# Design review: a nanobody against ribosomal protein bL21c

The target is bL21c from Pavlovaceae, a protein of the large ribosomal subunit. The site is a sheet surface with exposed aromatic and aliphatic side chains, two arginines, a histidine and an aspartate, bordered by loops.

Target sequence: MNYAIVEACGKQYWFEPGFFYEVDRLVGTEPGDKISFNKILLVREGETSKLGKPCLKDITVNATVMRHSLDKKVVVFKMRPKKRSRFKTGFRRKITRIHIDSIT

Starting nanobody: QVQLQESGGGLVQPGGSLRLSCAASGSLDDDGYMGWYRQPPGKQREWVATITIDGTEFYADSVKGRFAISRDNAKNTVYLQMNDLKPEDTAVYYCNAKQDYTPSWGQGTQVTVSS

Co-folded model of the target and the binder:
């Protein structure tokens, strides 16, 4: 199994070639754009691993932007303890769906 | 959960062609996708190609221009046309489907490219 642990936008992602992933919105990109991640924390190749200190140099994860969308609503409850009424605040995270093309 | 059945593998000479098929039972959501992976002898399984429900195609660099993935939605079947085959394409080829973030795998079909 080949994969990389990548840091992007303050989050860590597990990326495998041939899969798509939903990440926080990649501002300034459009569907079809080729992008690269260079904050690579770890790479697994077969039975060997390389761990960055803090990041691996000369390793890049390449991806293709598929689309931008809003994630499903995250229901945020604010409940007033002494009342029977409840309200929900919908929040939809801005996301970008990407396809992981390679780890080079 | 989707069940997958690969077929079409075999022995072929270098420069030859094969067409792999992957029949899926069950249905995929709009965000589902299918693809092909291969495991060469003594090596890790590696990604080959991906196709989405709407027909968007992705290829590993090692097979671009030689392999073509396609989909027949009426038959719920994905194909891999492999042209200009080389000895390094020898592997067990696995079909894969992802739905609800859970991959399903077929049992594999052997492709051998040898003189």
């Amino acid at each position: 199994m080949n994969y990389a642990i990548v840091e992007a936008c303050g989050k860590q992602y597990w990326f495998e070639p041939g899969f798509f992933y939903e990440v926080d919105r990649l501002v300034g990109t459009e569907p079809g754009d080729k992008i690269s991640f260079n904050k690579i924390l770890l790479v697994r190749e077969g039975e060997t691993s390389k761990l960055g200190k803090p990041c691996l140099k000369d390793i890049t994860v390449n991806a293709t932007v598929m689309r931008h969308s809003l994630d499903k609503k995250v229901v945020v409850f604010k409940m007033r303890p002494k009342k029977r009424s409840r309200f929900k605040t919908g929040f939809r995270r801005k996301i970008t769906r990407i396809h992981i093309d390679s780890i080079t | 959960q989707v069940q997958l059945q690969e077929s079409g593998g075999g022995l072929v000479q270098p420069g030859g062609s094969l067409r792999l098929s992957c029949a899926a039972s069950g249905s995929l959501d709009d965000d589902g996708y299918m693809g092909w992976y291969r495991q060469p002898p003594g090596k890790q399984r590696e990604w080959v190609a991906t196709i989405t429900i709407d027909g968007t195609e992705f290829y590993a660099d090692s097979v671009k221009g030689r392999f073509a993935i396609s989909r027949d939605n009426a038959k719920n079947t994905v194909y891999l046309q492999m042209n200009d085959l080389k000895p390094e394409d020898t592997a067990v080829y696995y079909c894969n489907a992802k739905q609800d973030y859970t991959p399903s795998w077929g049992q594999g079909t052997q492709v051998t490219v040898s003189s």

Numbering runs sequentially along each chain, not by an antibody scheme. Every structure here, and every gain or loss, is a computational estimate rather than a measurement.

At the start, the binder's D31 forms salt bridges with target R67 and R97, while its Y33 covers target F19 and F20. Binder T50 and F58 meet target H99, and framework W47 lies across target P17, G18, H99 and D101. Each mutant carries two binder mutations and is compared with the template, the best design so far.

## The aromatic contacts

Y33R+F58K replaces two binder rings. Y33, in CDR1, rests on target F19 and F20 and hydrogen-bonds to the F20 backbone; F58, in CDR2, covers target T64, M66 and H99. The predicted call is much worse. The model cannot place the mutant reliably. Two new charges on a largely nonpolar surface may be costly, though either could be responsible.

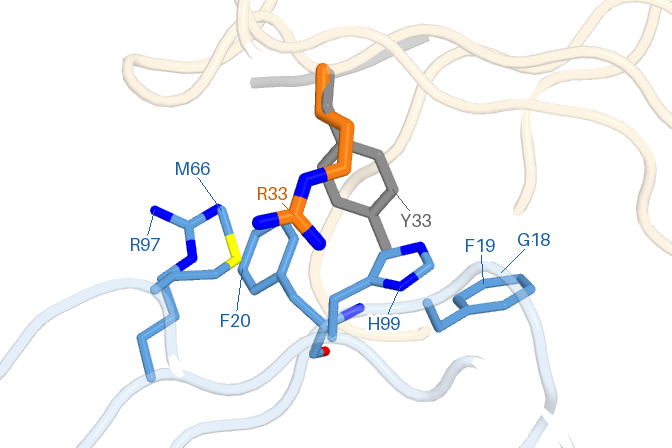
Y33R, overlaid on the template's pose near target F19 and F20, with the old side chain gray, the new one orange and target residues blue. Only one of the repeated predictions is pictured each time, with dashes for its possible hydrogen bonds; the text follows the consensus of the predictions, so the two can differ.

Y33N+F58L puts smaller, uncharged residues in place of the same rings, which lie over target F19 and F20 and over T64, M66 and H99. The computed binding outcome, against the template, is a loss. L58 keeps its partners, but N33 touches only F20. Binder K98 also leaves F19, while binder Y37 gains a hydrogen bond to the target G18 backbone. Poorer coverage of F19 is a plausible cause.

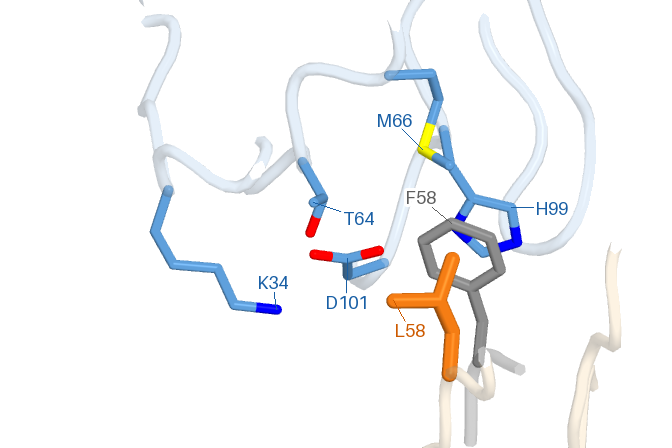
F58L beside target T64, M66 and H99.

## The margins of CDR2 and CDR3

E57T+T102I changes a residue in each of these loops, neither in steady contact with the target. This mutant is expected to gain affinity, and it becomes the template. The new side chains make no lasting contact either, so the interface does not explain the gain. Both are beta-branched, and an effect on loop shape is possible.

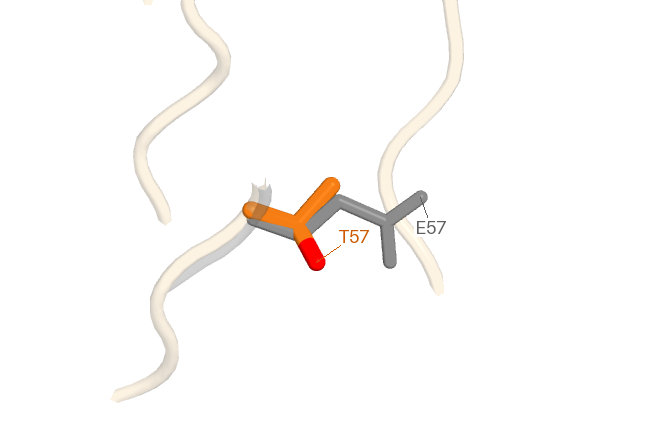
E57T, with no target residue near enough to be drawn.

T56I+P103V alters two more residues without steady target contacts, again in CDR2 and CDR3. In the model it strengthens binding, and both mutations are carried forward. I56 reaches target M66 and V103 reaches target F19, probably extending the nonpolar interface at both ends. Binder D31 gains a backbone hydrogen bond with target R97, while binder Y37 loses its bond to target P17.

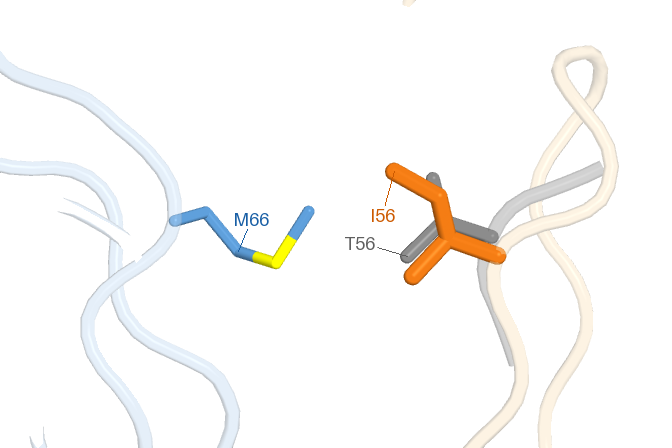
T56I next to target M66.

K98R+V103P concerns the CDR3 residues that touch target F19, of which K98 also hydrogen-bonds to the target G18 backbone. The prediction is much worse. R98 only grazes target F20, the restored proline has no steady partner, and binder T50 loses hold of target H99. CDR3's withdrawal from F19 may disturb the centre of the interface too.

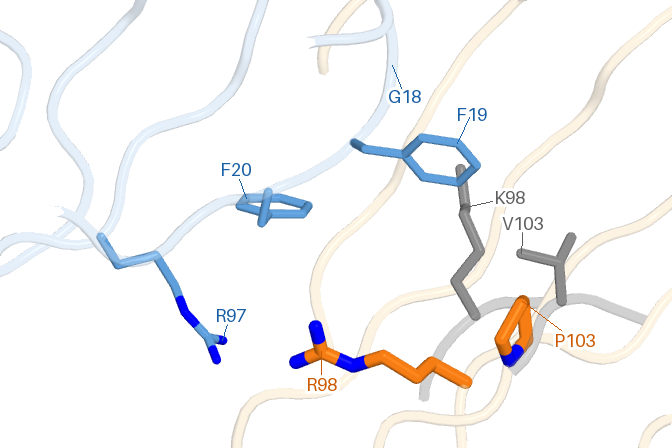
K98R+V103P near target G18, F19 and F20.

## The arginine edge and the H99 patch

D31W+Y33I changes CDR1. In the template, D31 pairs with target R67 and bonds through the backbone to R97, though it sits near the like-charged target E22; Y33 spans target F19 and F20. The modelled result is a large loss, with no dependable bound structure. Tryptophan cannot replace the salt bridge, and isoleucine has less reach than tyrosine.

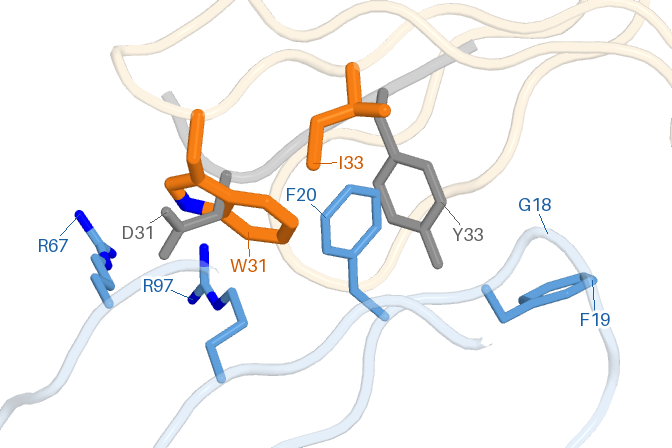
D31W+Y33I among target F19, F20, R67 and R97.

D31L+Y33F revisits the aspartate facing target R67 and R97 and the tyrosine bonded to the target F20 backbone. The mutant is predicted to lose much of its affinity, and its placement is uncertain. Keeping a ring at position 33 is not enough here. The missing hydroxyl, the missing charge or both could account for the drop.

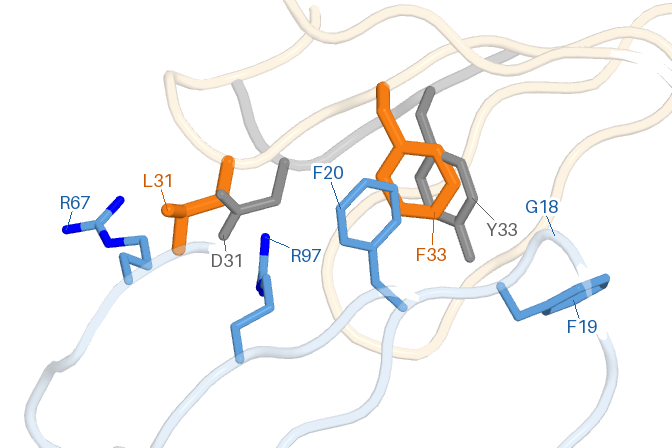
D31L+Y33F by target F19, F20, R67 and R97.

T50K+I56V acts on CDR2, where T50 lies against target H99 and hydrogen-bonds to it, and I56 touches target M66. The pair sharply weakens computed binding, and no convincing complex emerges. A long, charged lysine probably fits poorly in the threonine's central spot, while valine may fall short of M66.

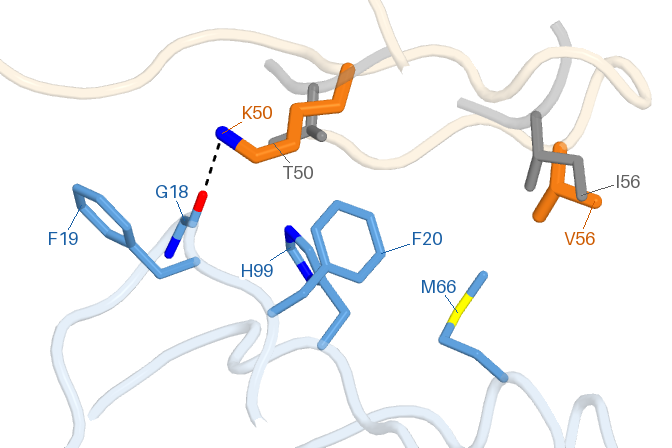
T50K+I56V near target F20, M66 and H99.

D31V+F58Y removes the acid paired with target R67 and adds a hydroxyl to the ring that covers target F20, T64, M66 and H99. The model's call is much worse, without a trustworthy pose. Every mutant so far that makes D31 nonpolar has fared this way, so the result says little about tyrosine at position 58.

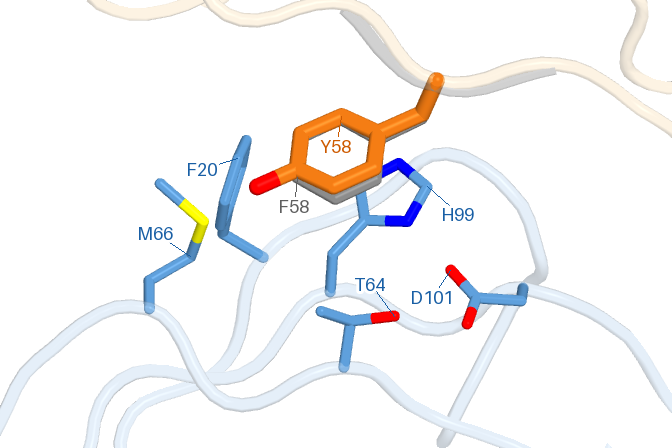
F58Y, overlaid on the template's pose among target F20, T64, M66 and H99.

F58L+V103I trims that same ring, with its contacts from target F20 to H99, and enlarges the valine on target F19. Relative to the template, the predicted outcome is a heavy loss. Both new residues keep their partners, but binder T50 shifts its nonpolar contact from H99 to F20 and binder K98 loses its bond to target G18. Leucine may fill the patch less well than a flat ring.

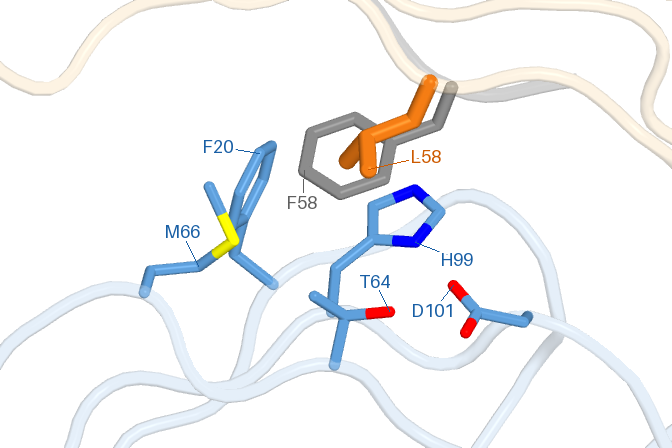
F58L against target F20, T64, M66 and H99.

T50Q+K98V replaces the threonine bonded to target H99 and the lysine that meets target G18 and F19. Affinity is expected to fall steeply. Q50 makes only glancing contact with G18, F20 and H99; V98 still touches F19 but has no side-chain donor for G18. Losing both hydrogen bonds is a likely reason.

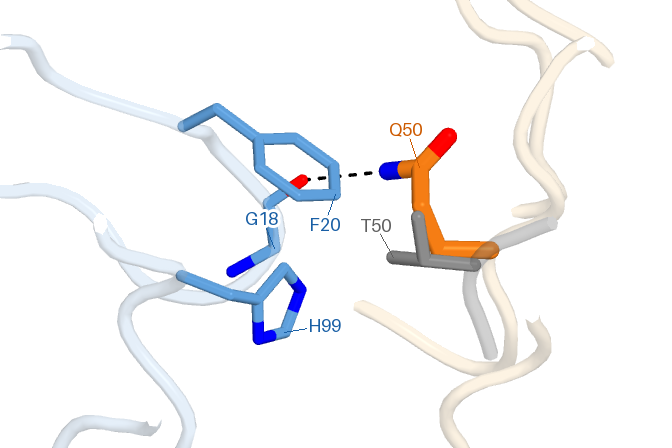
T50Q near target G18, F20 and H99.

## Around target F19 and F20

Y33R+V103I changes two residues that touch target F19, with Y33 also covering F20 and bonding to its backbone. This combination strengthens predicted binding and becomes the template. R33 lies along both rings and hydrogen-bonds to the target G18 backbone, while I103 stays on F19. Binder Y37 gains target P17 and F19, and binder T50 gains F20; binder I56 leaves target M66, and binder K98 gives up its G18 bond.

Arginine plausibly suits this spot because it can lie against aromatic rings while donating a hydrogen bond. Each mutation appeared earlier in a losing pair that also replaced F58, which casts suspicion on the loss of that ring. Neither is isolated as the source of this gain.

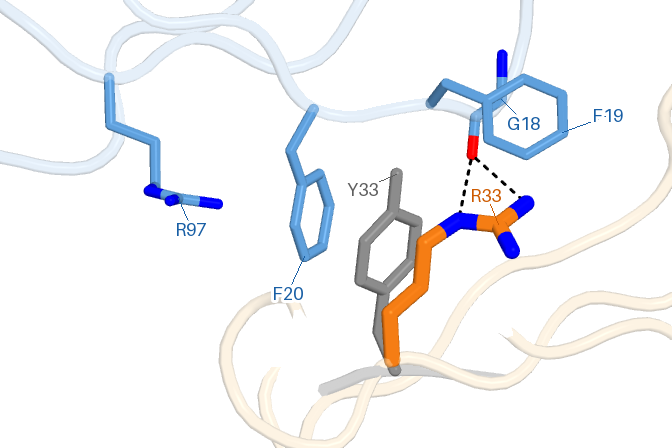
Y33R beside target G18, F19 and F20.

R33K+T52M swaps the arginine on target G18, F19 and F20 for another base and lengthens a CDR2 threonine that touches F20. The computed call is much worse. K33 keeps the same contacts and M52 adds target M66, but binder T50 and F58 both lose F20. Methionine may crowd its neighbours, or lysine may be a poor substitute for arginine's flat tip.

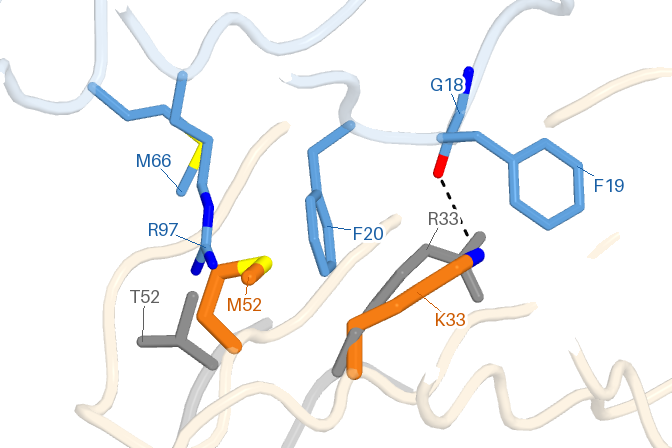
R33K+T52M around target G18, F19, F20 and M66.

## The CDR1 acids and the central sheet

D30S+D31E alters the binder's adjacent aspartates: D30 forms a salt bridge with target R97, and D31 with both R67 and R97. The modelled outcome against the template is a loss. E31 preserves both bridges and touches target F20, whereas S30 has no steady contact. The missing charge at position 30 is the simplest explanation, though the longer glutamate could contribute.

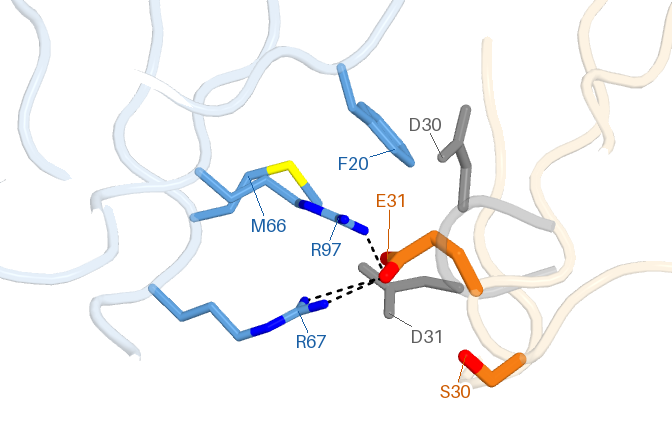
D30S+D31E near target F20, R67 and R97.

D30T+T50V removes the acid paired with target R97 and the hydroxyl of T50, which now bonds to the target G18 backbone and sits against F20 and H99. The mutant is predicted to bind far more weakly, and the model finds no settled arrangement. Valine keeps threonine's shape, so the loss of polar interactions at one or both positions seems the likely cause.

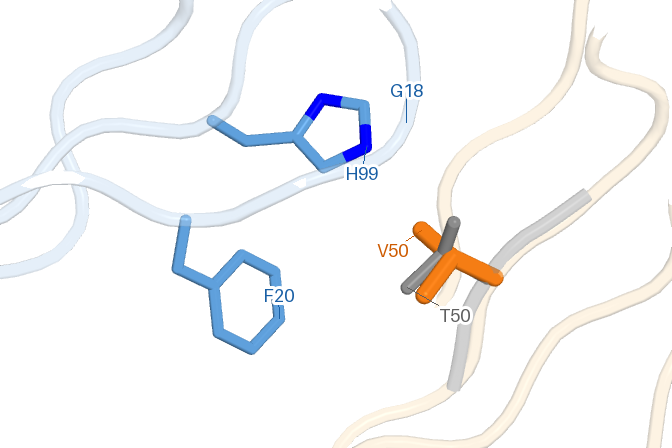
T50V, overlaid on the template's pose by target G18, F20 and H99.

R33M+F58L replaces the arginine on target G18, F19 and F20 and the ring on target F20, T64, M66 and H99. It greatly weakens binding in the model, leaving the pose in doubt. Methionine offers length but cannot donate the hydrogen bond to G18. Leucine at position 58 has now lost with three different partners, suggesting that nonpolar character alone is insufficient there.

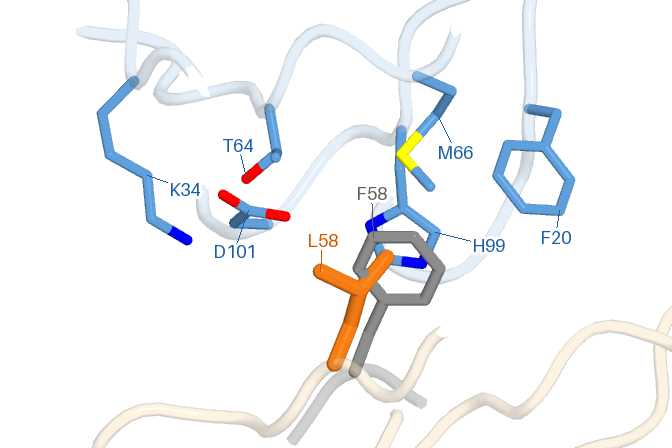
F58L near target F20, T64, M66 and H99.

D30R+I103D reverses the charge paired with target R97 and puts an acid in place of the isoleucine on target F19. The predicted call is much worse. R30 finds no steady partner, and D103 remains against F19. An arginine near the target's arginines and a carboxylate against a phenyl ring are both probably unfavorable.

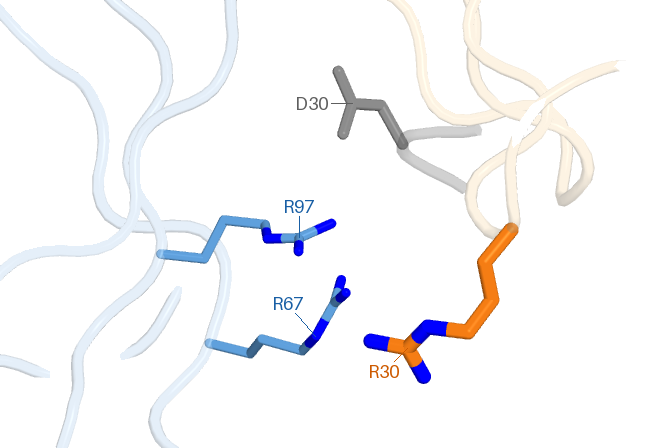
D30R near target R67 and R97, with the template overlaid on the mutant's pose.

T50M+F58N changes the two CDR2 residues that share target F20 and H99, with T50 also bonding to G18 and F58 reaching T64 and M66. The computed outcome is a large loss, and no reliable contacts can be read. Methionine adds bulk and drops a hydroxyl, while asparagine likely leaves much of the nonpolar patch uncovered.

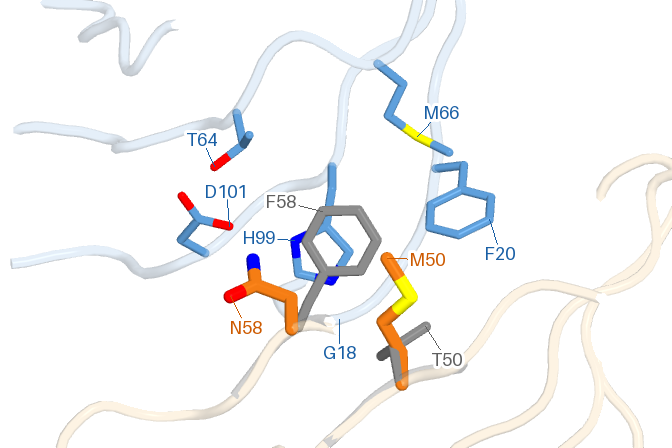
T50M+F58N among target G18, F20, T64, M66 and H99.

R33G+T50V replaces two residues that hydrogen-bond to the target G18 backbone and touch F20. This mutant is expected to lose a great deal of affinity, and it cannot be positioned with confidence. Neither replacement has a side-chain donor, and glycine also removes the arginine's cover over target F19 and F20.

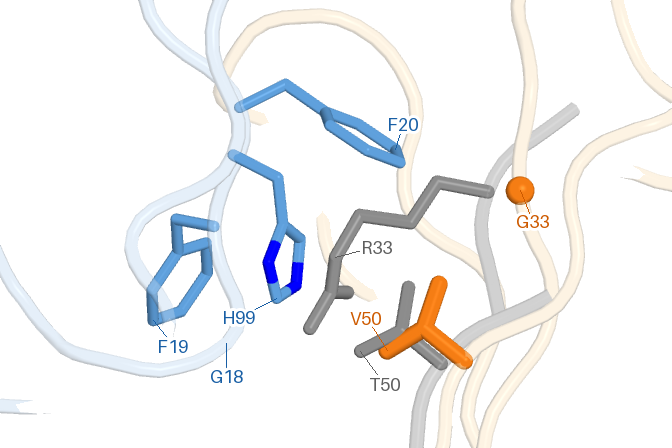
R33G+T50V by target G18, F19, F20 and H99.

## The complete interface

The best design is the template produced by Y33R+V103I. Relative to the start it carries Y33R+T56I+E57T+T102I+P103I. Its predicted binding is far better, and its interface is modelled with confidence.

Final nanobody: QVQLQESGGGLVQPGGSLRLSCAASGSLDDDGRMGWYRQPPGKQREWVATITIDGITFYADSVKGRFAISRDNAKNTVYLQMNDLKPEDTAVYYCNAKQDYIISWGQGTQVTVSS

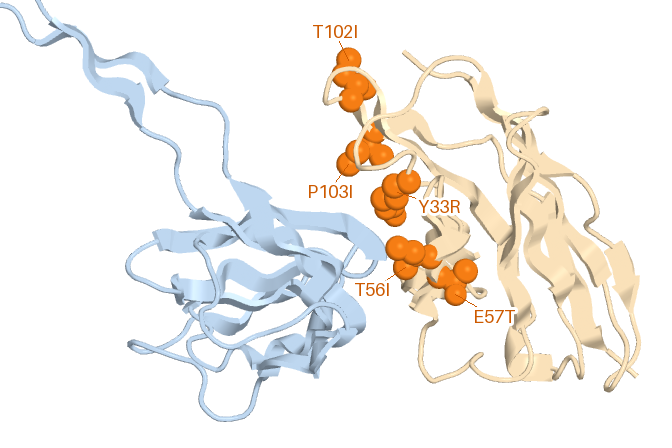
The final complex, with the target pale blue, the binder pale orange and side chains that differ from the start as orange spheres.

## What the target wants

The predictions favor a binder that covers target F19 and F20 while hydrogen-bonding to the adjacent backbone. Arginine at binder position 33 does both, as does the original tyrosine, and valine or isoleucine at 103 adds nonpolar contact with F19. Phenylalanine is preferred at 58, over target T64, M66 and H99, and a small, hydroxyl-bearing threonine at 50. Target R67 and R97 call for acids at binder positions 30 and 31.

Binder K98 and T52 are worth keeping, as are I56, T57 and I102, although those last three make no steady contact in the final model. Framework Y37, Q44, W47 and W105 complete the interface around target M1, P17 and G46, but are untested by mutation.

The changes to avoid, by these predictions, are neutralizing or reversing the CDR1 acids, replacing T50 or F58, and putting proline or an acid at 103. Because all mutations come in pairs, these preferences are inferences, best supported at positions 31, 50 and 58, where several different replacements accompany a predicted loss.